Q: The target is steroid delta-isomerase from Bacteroidota: MAQESIETIAEKLAQEQLDAYNNRDADAFILPYAENVKVFNFPDQLLYEGRDEMYGLYGRMFSRTPDLHCKLVNRIVLGNTVIDQEEVTIRKEEPPMRAIAIYKIIDGKIAEVYFIRED

The starting nanobody, numbered sequentially along the chain, is: EVQLVESGGGLVQAGDSLRLSCTASGRISRRYFVAWFRQAPGKEREFVSVIFLSTDDTDYADSVRGRFSISADSAKNTVYLQMNSLKPEDTAVYYCAVAKNYWALLYELVNLYAHWGQGTQVTVSS

A model of the two together, with the target as the first chain:
């Protein structure tokens, strides 16, 4: 069996959830995530946890935001960590939101997410 | 700094209507969205409704959809929550909160909101 590096696996998972996000496909979106995923506002403010909670939140958000599109500006991969610099269009009439998403991969799934928001 | 003051709570019977107001001390920019949350005794705050001041778009929690209506009056710097067909399970302290549109994605999350009102009690008897 050829083994993929942890970095290849990590980037693949980050890309899969980004592609699903841009298709507003909640079923596909949650697949790269661990069942007990934790999502934070950087550095340590827990926003929510659990893939079931994520499914509900993103499903509702996807249905209400038909113009939603996340442009990947830059990506850094180091070991089990992926850092995505993003510009997110929520409504076409408004400037995109600028953000950083940090994904930590453990046991082949995205286990932790940290967001840095533009103030 | 923005201060938010809720008013309009009270004791009503099941089936009654009530209108809550959320008034800001400073002008609320069109870059903001305003949400109502509620907290029943022993429970965490839960999302009720949101209005985006830039577009007048609205959303509602499933438990109140069709019964509650949110609106804004920019001249009075006020957001309203009209609550019709009230049920005992609507009993809670109702809070308004404001956040910038930067965080419009997951507006159901309590932790997105930096500015909160003091809350107003709504009690619905059977």
């Amino acid at each position: 069996m050829a083994q993929e590096s942890i970095e290849t696996i990590a980037e693949k998972l980050a890309q899969e959830q980004l592609d699903a996000y841009n298709n507003r496909d909640a079923d596909a979106f949650i697949l790269p995530y661990a069942e007990n995923v934790k999502v934070f506002n950087f550095p340590d403010q827990l926003l929510y946890e659990g893939r079931d909670e994520m499914y509900g939140l993103y499903g509702r958000m996807f249905s209400r935001t038909p113009d939603l599109h996340c442009k990947l500006v830059n990506r850094i991969v180091l070991g089990n960590t992926v850092i995505d610099q993003e510009e997110v269009t929520i409504r076409k009439e408004e400037p995109p939101m600028r953000a950083i998403a940090i994904y930590k991969i453990i046991d082949g799934k995205i286990a932790e997410v940290y967001f840095i928001r533009e103030d | 700094e923005v201060q938010l003051v809720e008013s309009g709570g009270g004791l009503v019977q099941a089936g009654d209507s009530l209108r809550l107001s959320c008034t800001a001390s400073g002008r609320i920019s069109r870059r903001y969205f305003v949400a109502w949350f509620r907290q029943a005794p022993g429970k965490e705050r839960e999302f009720v409704s949101v209005i985006f001041l830039s577009t007048d778009d609205t959303d509602y929690a499933d438990s109140v959809r069709g019964r509650f209506s949110i609106s804004a009056d920019s001249a009075k710097n006020t957001v309203y929550l009209q609550m019709n067909s009230l049920k005992p399970e609507d009993t809670a302290v109702y809070y308004c909160a404001v956040a910038k549109n930067y965080w419009a994605l997951l507006y159901e999350l309590v932790n997105l909101y930096a500015h909160w009102g003091q809350g107003t009690q709504v009690t619905v008897s059977s």

A: Every structure and binding change here is a computed prediction, not a measurement.

Q: Is N111Y/L112I, in the binder's CDR3, predicted to bind better, worse or equivalently?

A: Far worse, so the parent sequence stays. N111 hydrogen-bonds to the backbone of target L46, while L112 only grazes target R117. The candidate has no reliable placement on the target. A bulky tyrosine may not fit where asparagine meets the strand, but this pair alone cannot separate the swaps.

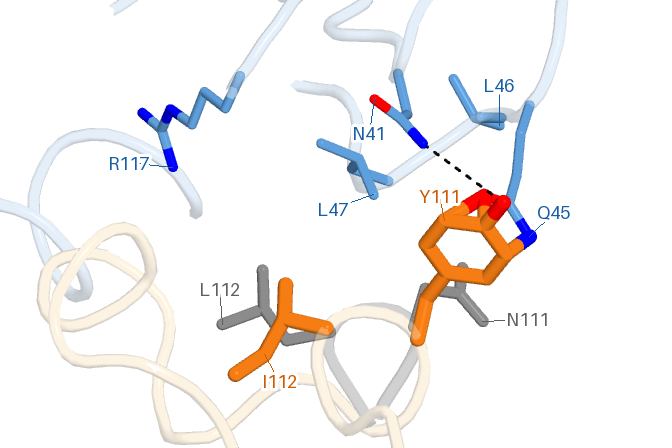
N111Y/L112I near target Q45, L46, L47 and R117, with old side chains gray, new ones orange and target residues blue. Only one of the repeated predictions is pictured each time, with dashes for its possible hydrogen bonds; the text goes by what most predictions agree on, which may be fewer bonds.

Q: Is Y107F, also in CDR3, a predicted improvement or regression?

A: Neither; it performs on par and is not kept. Tyrosine rests against target R64 and hydrogen-bonds to it. Phenylalanine keeps only the packing, while binder L105 gains contact with target L68. The hydroxyl appears dispensable.

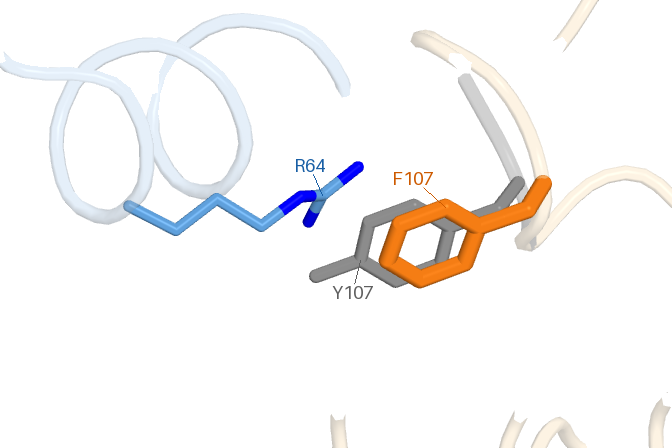
Y107F beside target R64.

Q: Is modelled binding stronger or weaker with R30S?

A: About equal, so the parent sequence is unchanged. Neither arginine nor serine at this CDR1 position touches the target consistently, which probably explains why losing the charge matters little.

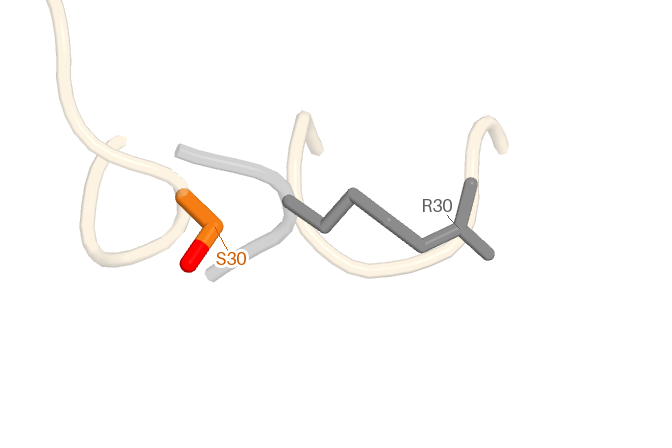
R30S, with no target residue close enough to draw.

Q: Which way does predicted affinity move with L105K/L106H in CDR3?

A: Sharply downward, and the pair is dropped. L105 lies against target M61 and I90, with a backbone hydrogen bond to R64, and L106 covers target L57, Y58 and M61. The candidate finds no dependable binding position. Charged and polar side chains probably suit this greasy patch poorly, though either swap could be responsible.

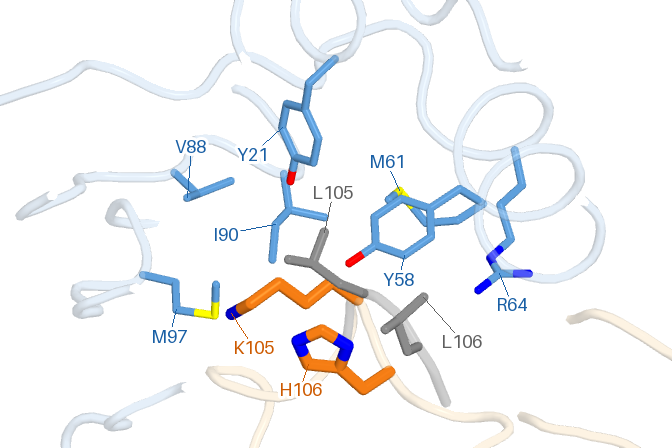
L105K/L106H laid onto the parent sequence's pose, near target Y58, M61, R64 and I90.

Q: Could L112I by itself weaken the interaction?

A: Unlikely; binding is predicted to stay similar, and the swap is not adopted. A light touch on target R117 becomes one on L47. Binder K100 gains a salt bridge to target D119 and binder W103 reaches target N41 and L47, while binder L106 leaves target Y58. This tolerance points to N111Y as the trouble in the first candidate.

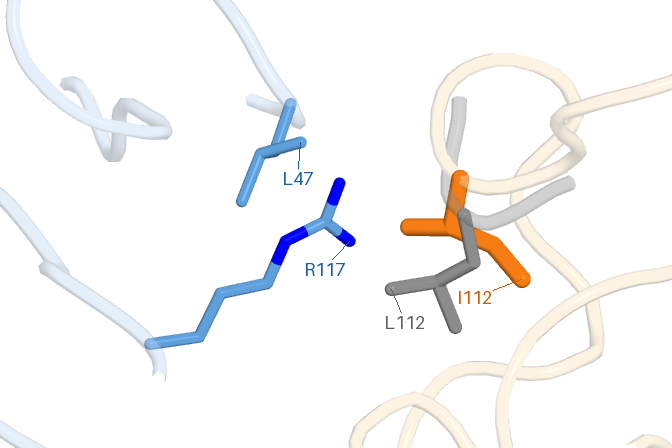
L112I near target L47 and R117.

Q: If the parent sequence acquires Y102F/E108Q in CDR3, where would modelled binding go?

A: Downward, most likely, so neither swap stays. Y102 merely brushes target M97, E118 and D119, whereas E108 forms salt bridges with target R60 and R64 and leans on L57 and R60. The candidate's placement is uncertain. Neutralizing the glutamate is the plausible cause, but it is not isolated.

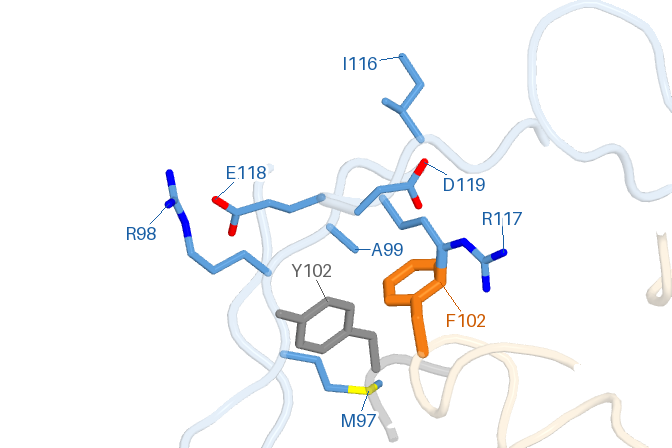
Y102F near target M97, R117, E118 and D119.

Q: How does Y102G/Y107P rate in the predictions: better, worse or equivalent?

A: Equivalent, and it is not carried forward. Glycine skims target M97 and R117, and proline still sits against target R64, without tyrosine's hydrogen bond. Binder W103 and L112 gain contact with target N41 and L47, respectively. Neither aromatic ring seems essential in this setting.

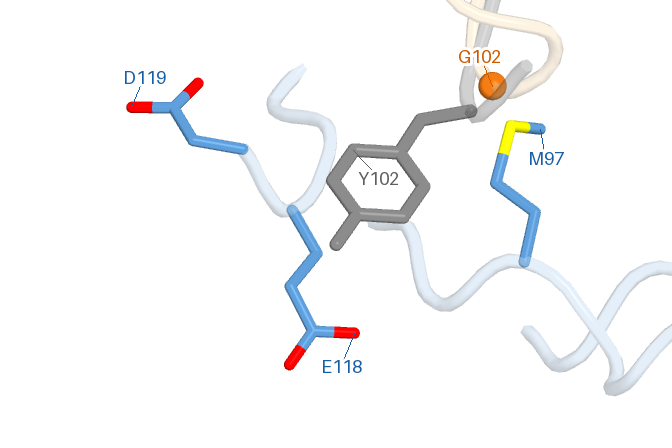
Y102G near target M97, E118 and D119.

Q: Would Y102R be an expected improvement or regression?

A: An improvement, and this candidate becomes the parent sequence. Arginine only grazes target M97 and E118, much as tyrosine does, so the contacts do not explain the gain. A positive charge may suit the acidic neighborhood of target E118 and D119, although no salt bridge appears.

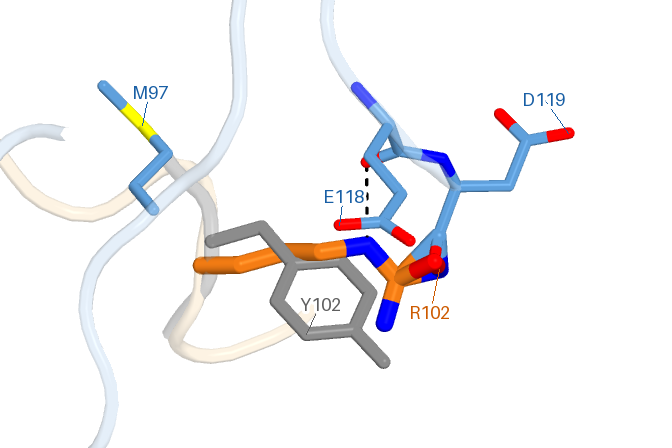
Y102R near target M97, E118 and D119.

Q: Is T55K/Y107R predicted to bind more strongly or more weakly?

A: More weakly, so both swaps are set aside. In CDR2, threonine's slight contact with target R91 gives way to a lysine salt bridge with target E93. Arginine at 107 still lies against target R64, but loses the hydrogen bond and brings positive charge close to R64 and R91. Repulsion may outweigh the new bridge, though the effects are not separated.

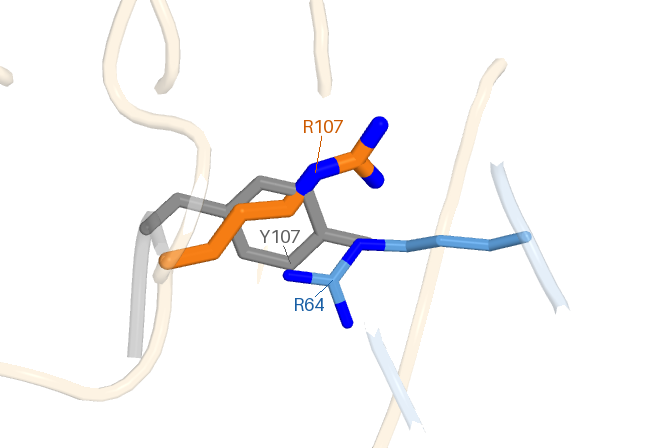
Y107R beside target R64.

Q: In which direction does computed affinity move with L106M?

A: Downward, so leucine stays. Methionine keeps target Y58 but trades L57 and M61 for F115 and R117. Binder K100 and R102 gain salt bridges to target D119, and R102 hydrogen-bonds to the backbone of target R117, without making up the loss. Branched leucine seems to fit the helix face better, so hydrophobicity alone may not suffice.

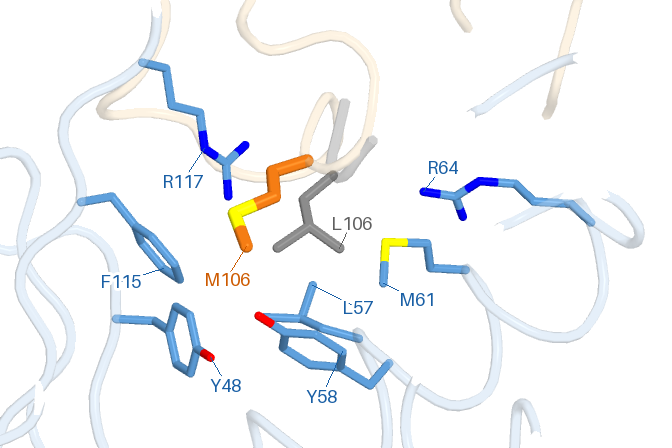
L106M among target L57, Y58, M61, F115 and R117.

Q: Could N101S/Y107F in CDR3 weaken the interaction?

A: Unlikely; it is predicted to strengthen it, and both swaps join Y102R in the parent sequence. Neither residue at 101 makes lasting target contact, and phenylalanine retains the packing on target R64 without the hydrogen bond. Binder R102 now lies along target R117 and forms a salt bridge with D119. Binder W103 gains target N41, while binder L106 loses target M61. The loop may settle differently, but Y107F was neutral only in an earlier background, so neither swap earns sole credit.

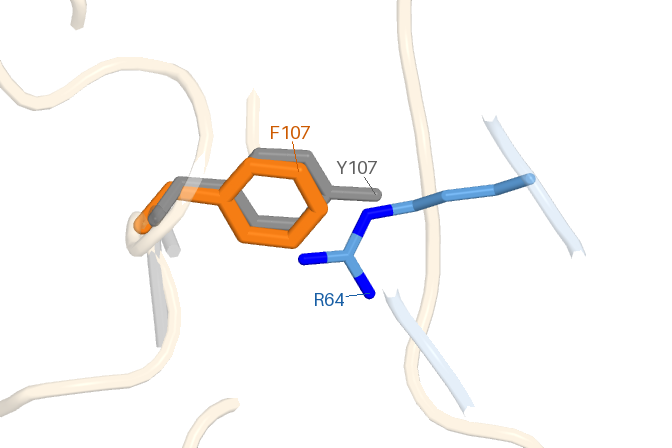
Y107F next to target R64.

Q: Suppose the parent sequence takes on E108K/L112I. Which way would predicted binding move?

A: Far downward, and the candidate is discarded. It has no trustworthy binding position, whereas the parent sequence has E108 paired with target R60 and R64, and L112 against target L47. Since L112I was tolerated earlier, the likelier cause is a positive lysine facing those arginines, which fits the decline with the candidate containing E108Q.

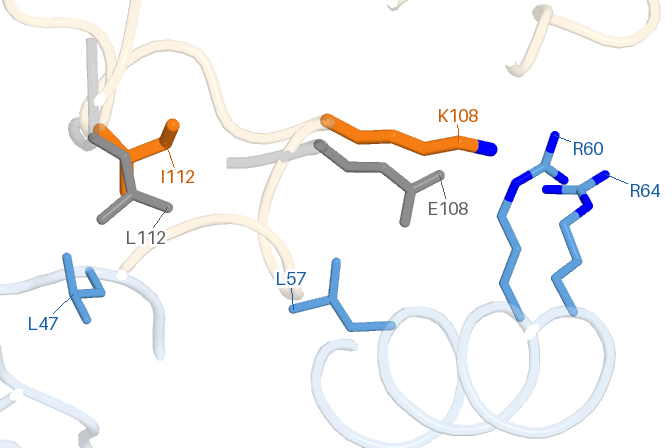
E108K/L112I near target L47, L57, R60 and R64.

Q: Is S101R/F107P expected to be a better, worse or equivalent binder?

A: A far worse one, so the parent sequence holds. Unlike serine, arginine brushes target E94, P95 and P96, while proline keeps contact with target R64. CDR2 gains contacts with target R91 and E94, but binder W103 loses target L47 and F115, and binder L105 loses target L68. The binder may be shifting away from its hydrophobic footing. Proline was tolerated alongside G102, so either the new arginine or the changed loop context could be responsible.

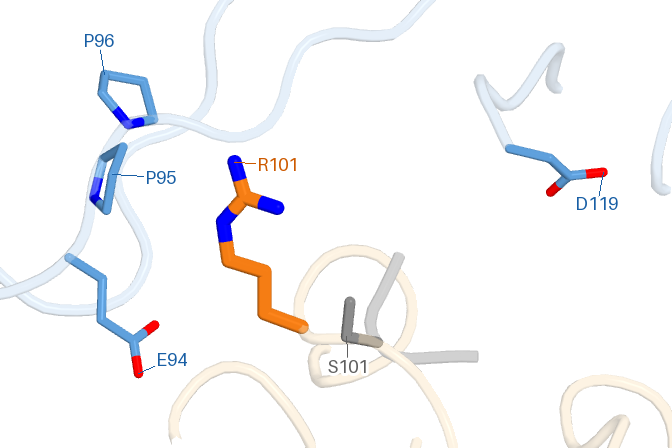
S101R near target E94, P95, P96 and D119.

Q: Does the model make L106Q an improvement or a regression?

A: A large regression, and it is not kept. Leucine's contact with target L57 is replaced by a hydrogen bond to target R117, and binder W103 loses target L47. A polar amide appears to be a poor substitute in this largely nonpolar spot, even with a bonding partner.

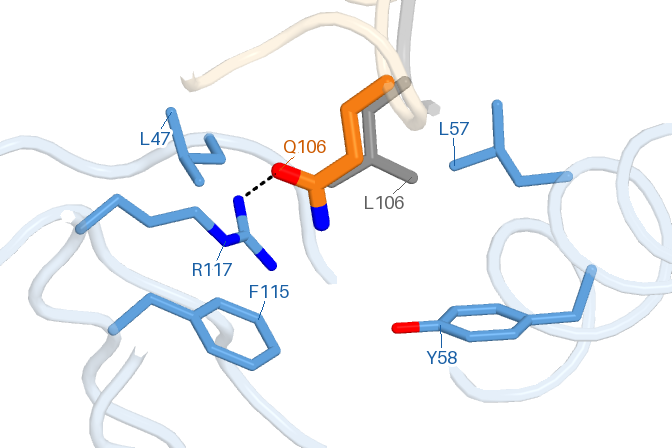
L106Q among target L47, L57, Y58, F115 and R117.

Q: Does W103L in CDR3 give stronger or weaker predicted binding?

A: Weaker, so tryptophan stays. Its broad ring spans target N41, L47, F115 and R117, while leucine reaches only R117. Binder R102, L105 and N111 also lose contacts with target R117, L68 and Q45, respectively, despite gains for CDR2 at target R91 and E94 and for R102 at target M97. The large ring probably helps seat the whole loop.

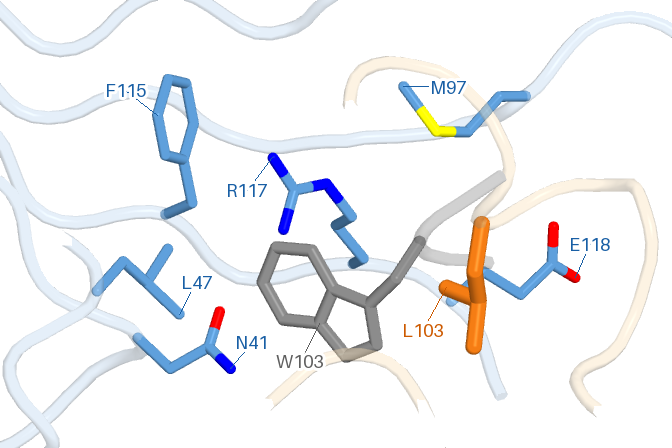
W103L near target N41, L47, F115 and R117.

Q: Which design comes out best overall?

A: The one carrying N101S/Y102R/Y107F. It is predicted to bind far better than the start, with moderate confidence in the modelled interface: EVQLVESGGGLVQAGDSLRLSCTASGRISRRYFVAWFRQAPGKEREFVSVIFLSTDDTDYADSVRGRFSISADSAKNTVYLQMNSLKPEDTAVYYCAVAKSRWALLFELVNLYAHWGQGTQVTVSS

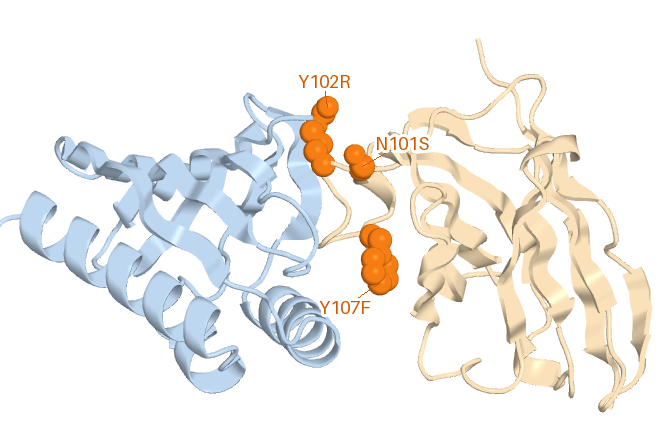
The final complex, with the target pale blue, the binder pale orange and side chains that differ from the start as orange spheres.

Q: What does this target want from a binder?

A: The predictions favor a CDR3 with a hydrophobic center and matched charges at its edges. Binder position 103 favors a broad aromatic over target N41, L47, F115 and R117. Leucines supply the other nonpolar contacts: 105 against target M61, L68 and I90, 106 against L57, 109 against Y48 and L57, and 112 against L47. Position 109 is never varied, so its preference is untested.

The favored charges are glutamate at binder 108, facing target R60 and R64, and arginine at binder 102, near target E118 and D119. Binder N111 offers a small polar side chain to the backbone of target L46. Binder 107 can rest on target R64 without a hydroxyl, and the best design pairs phenylalanine there with serine at 101.

The predictions disfavor shrinking W103 or replacing L106 with methionine or glutamine. On evidence from paired swaps, they also argue against charge at 105, bulk at 111, arginine at 101 or 107, and losing the negative charge at 108. Added salt bridges or hydrogen bonds do not rescue the candidates that disturb the hydrophobic fit.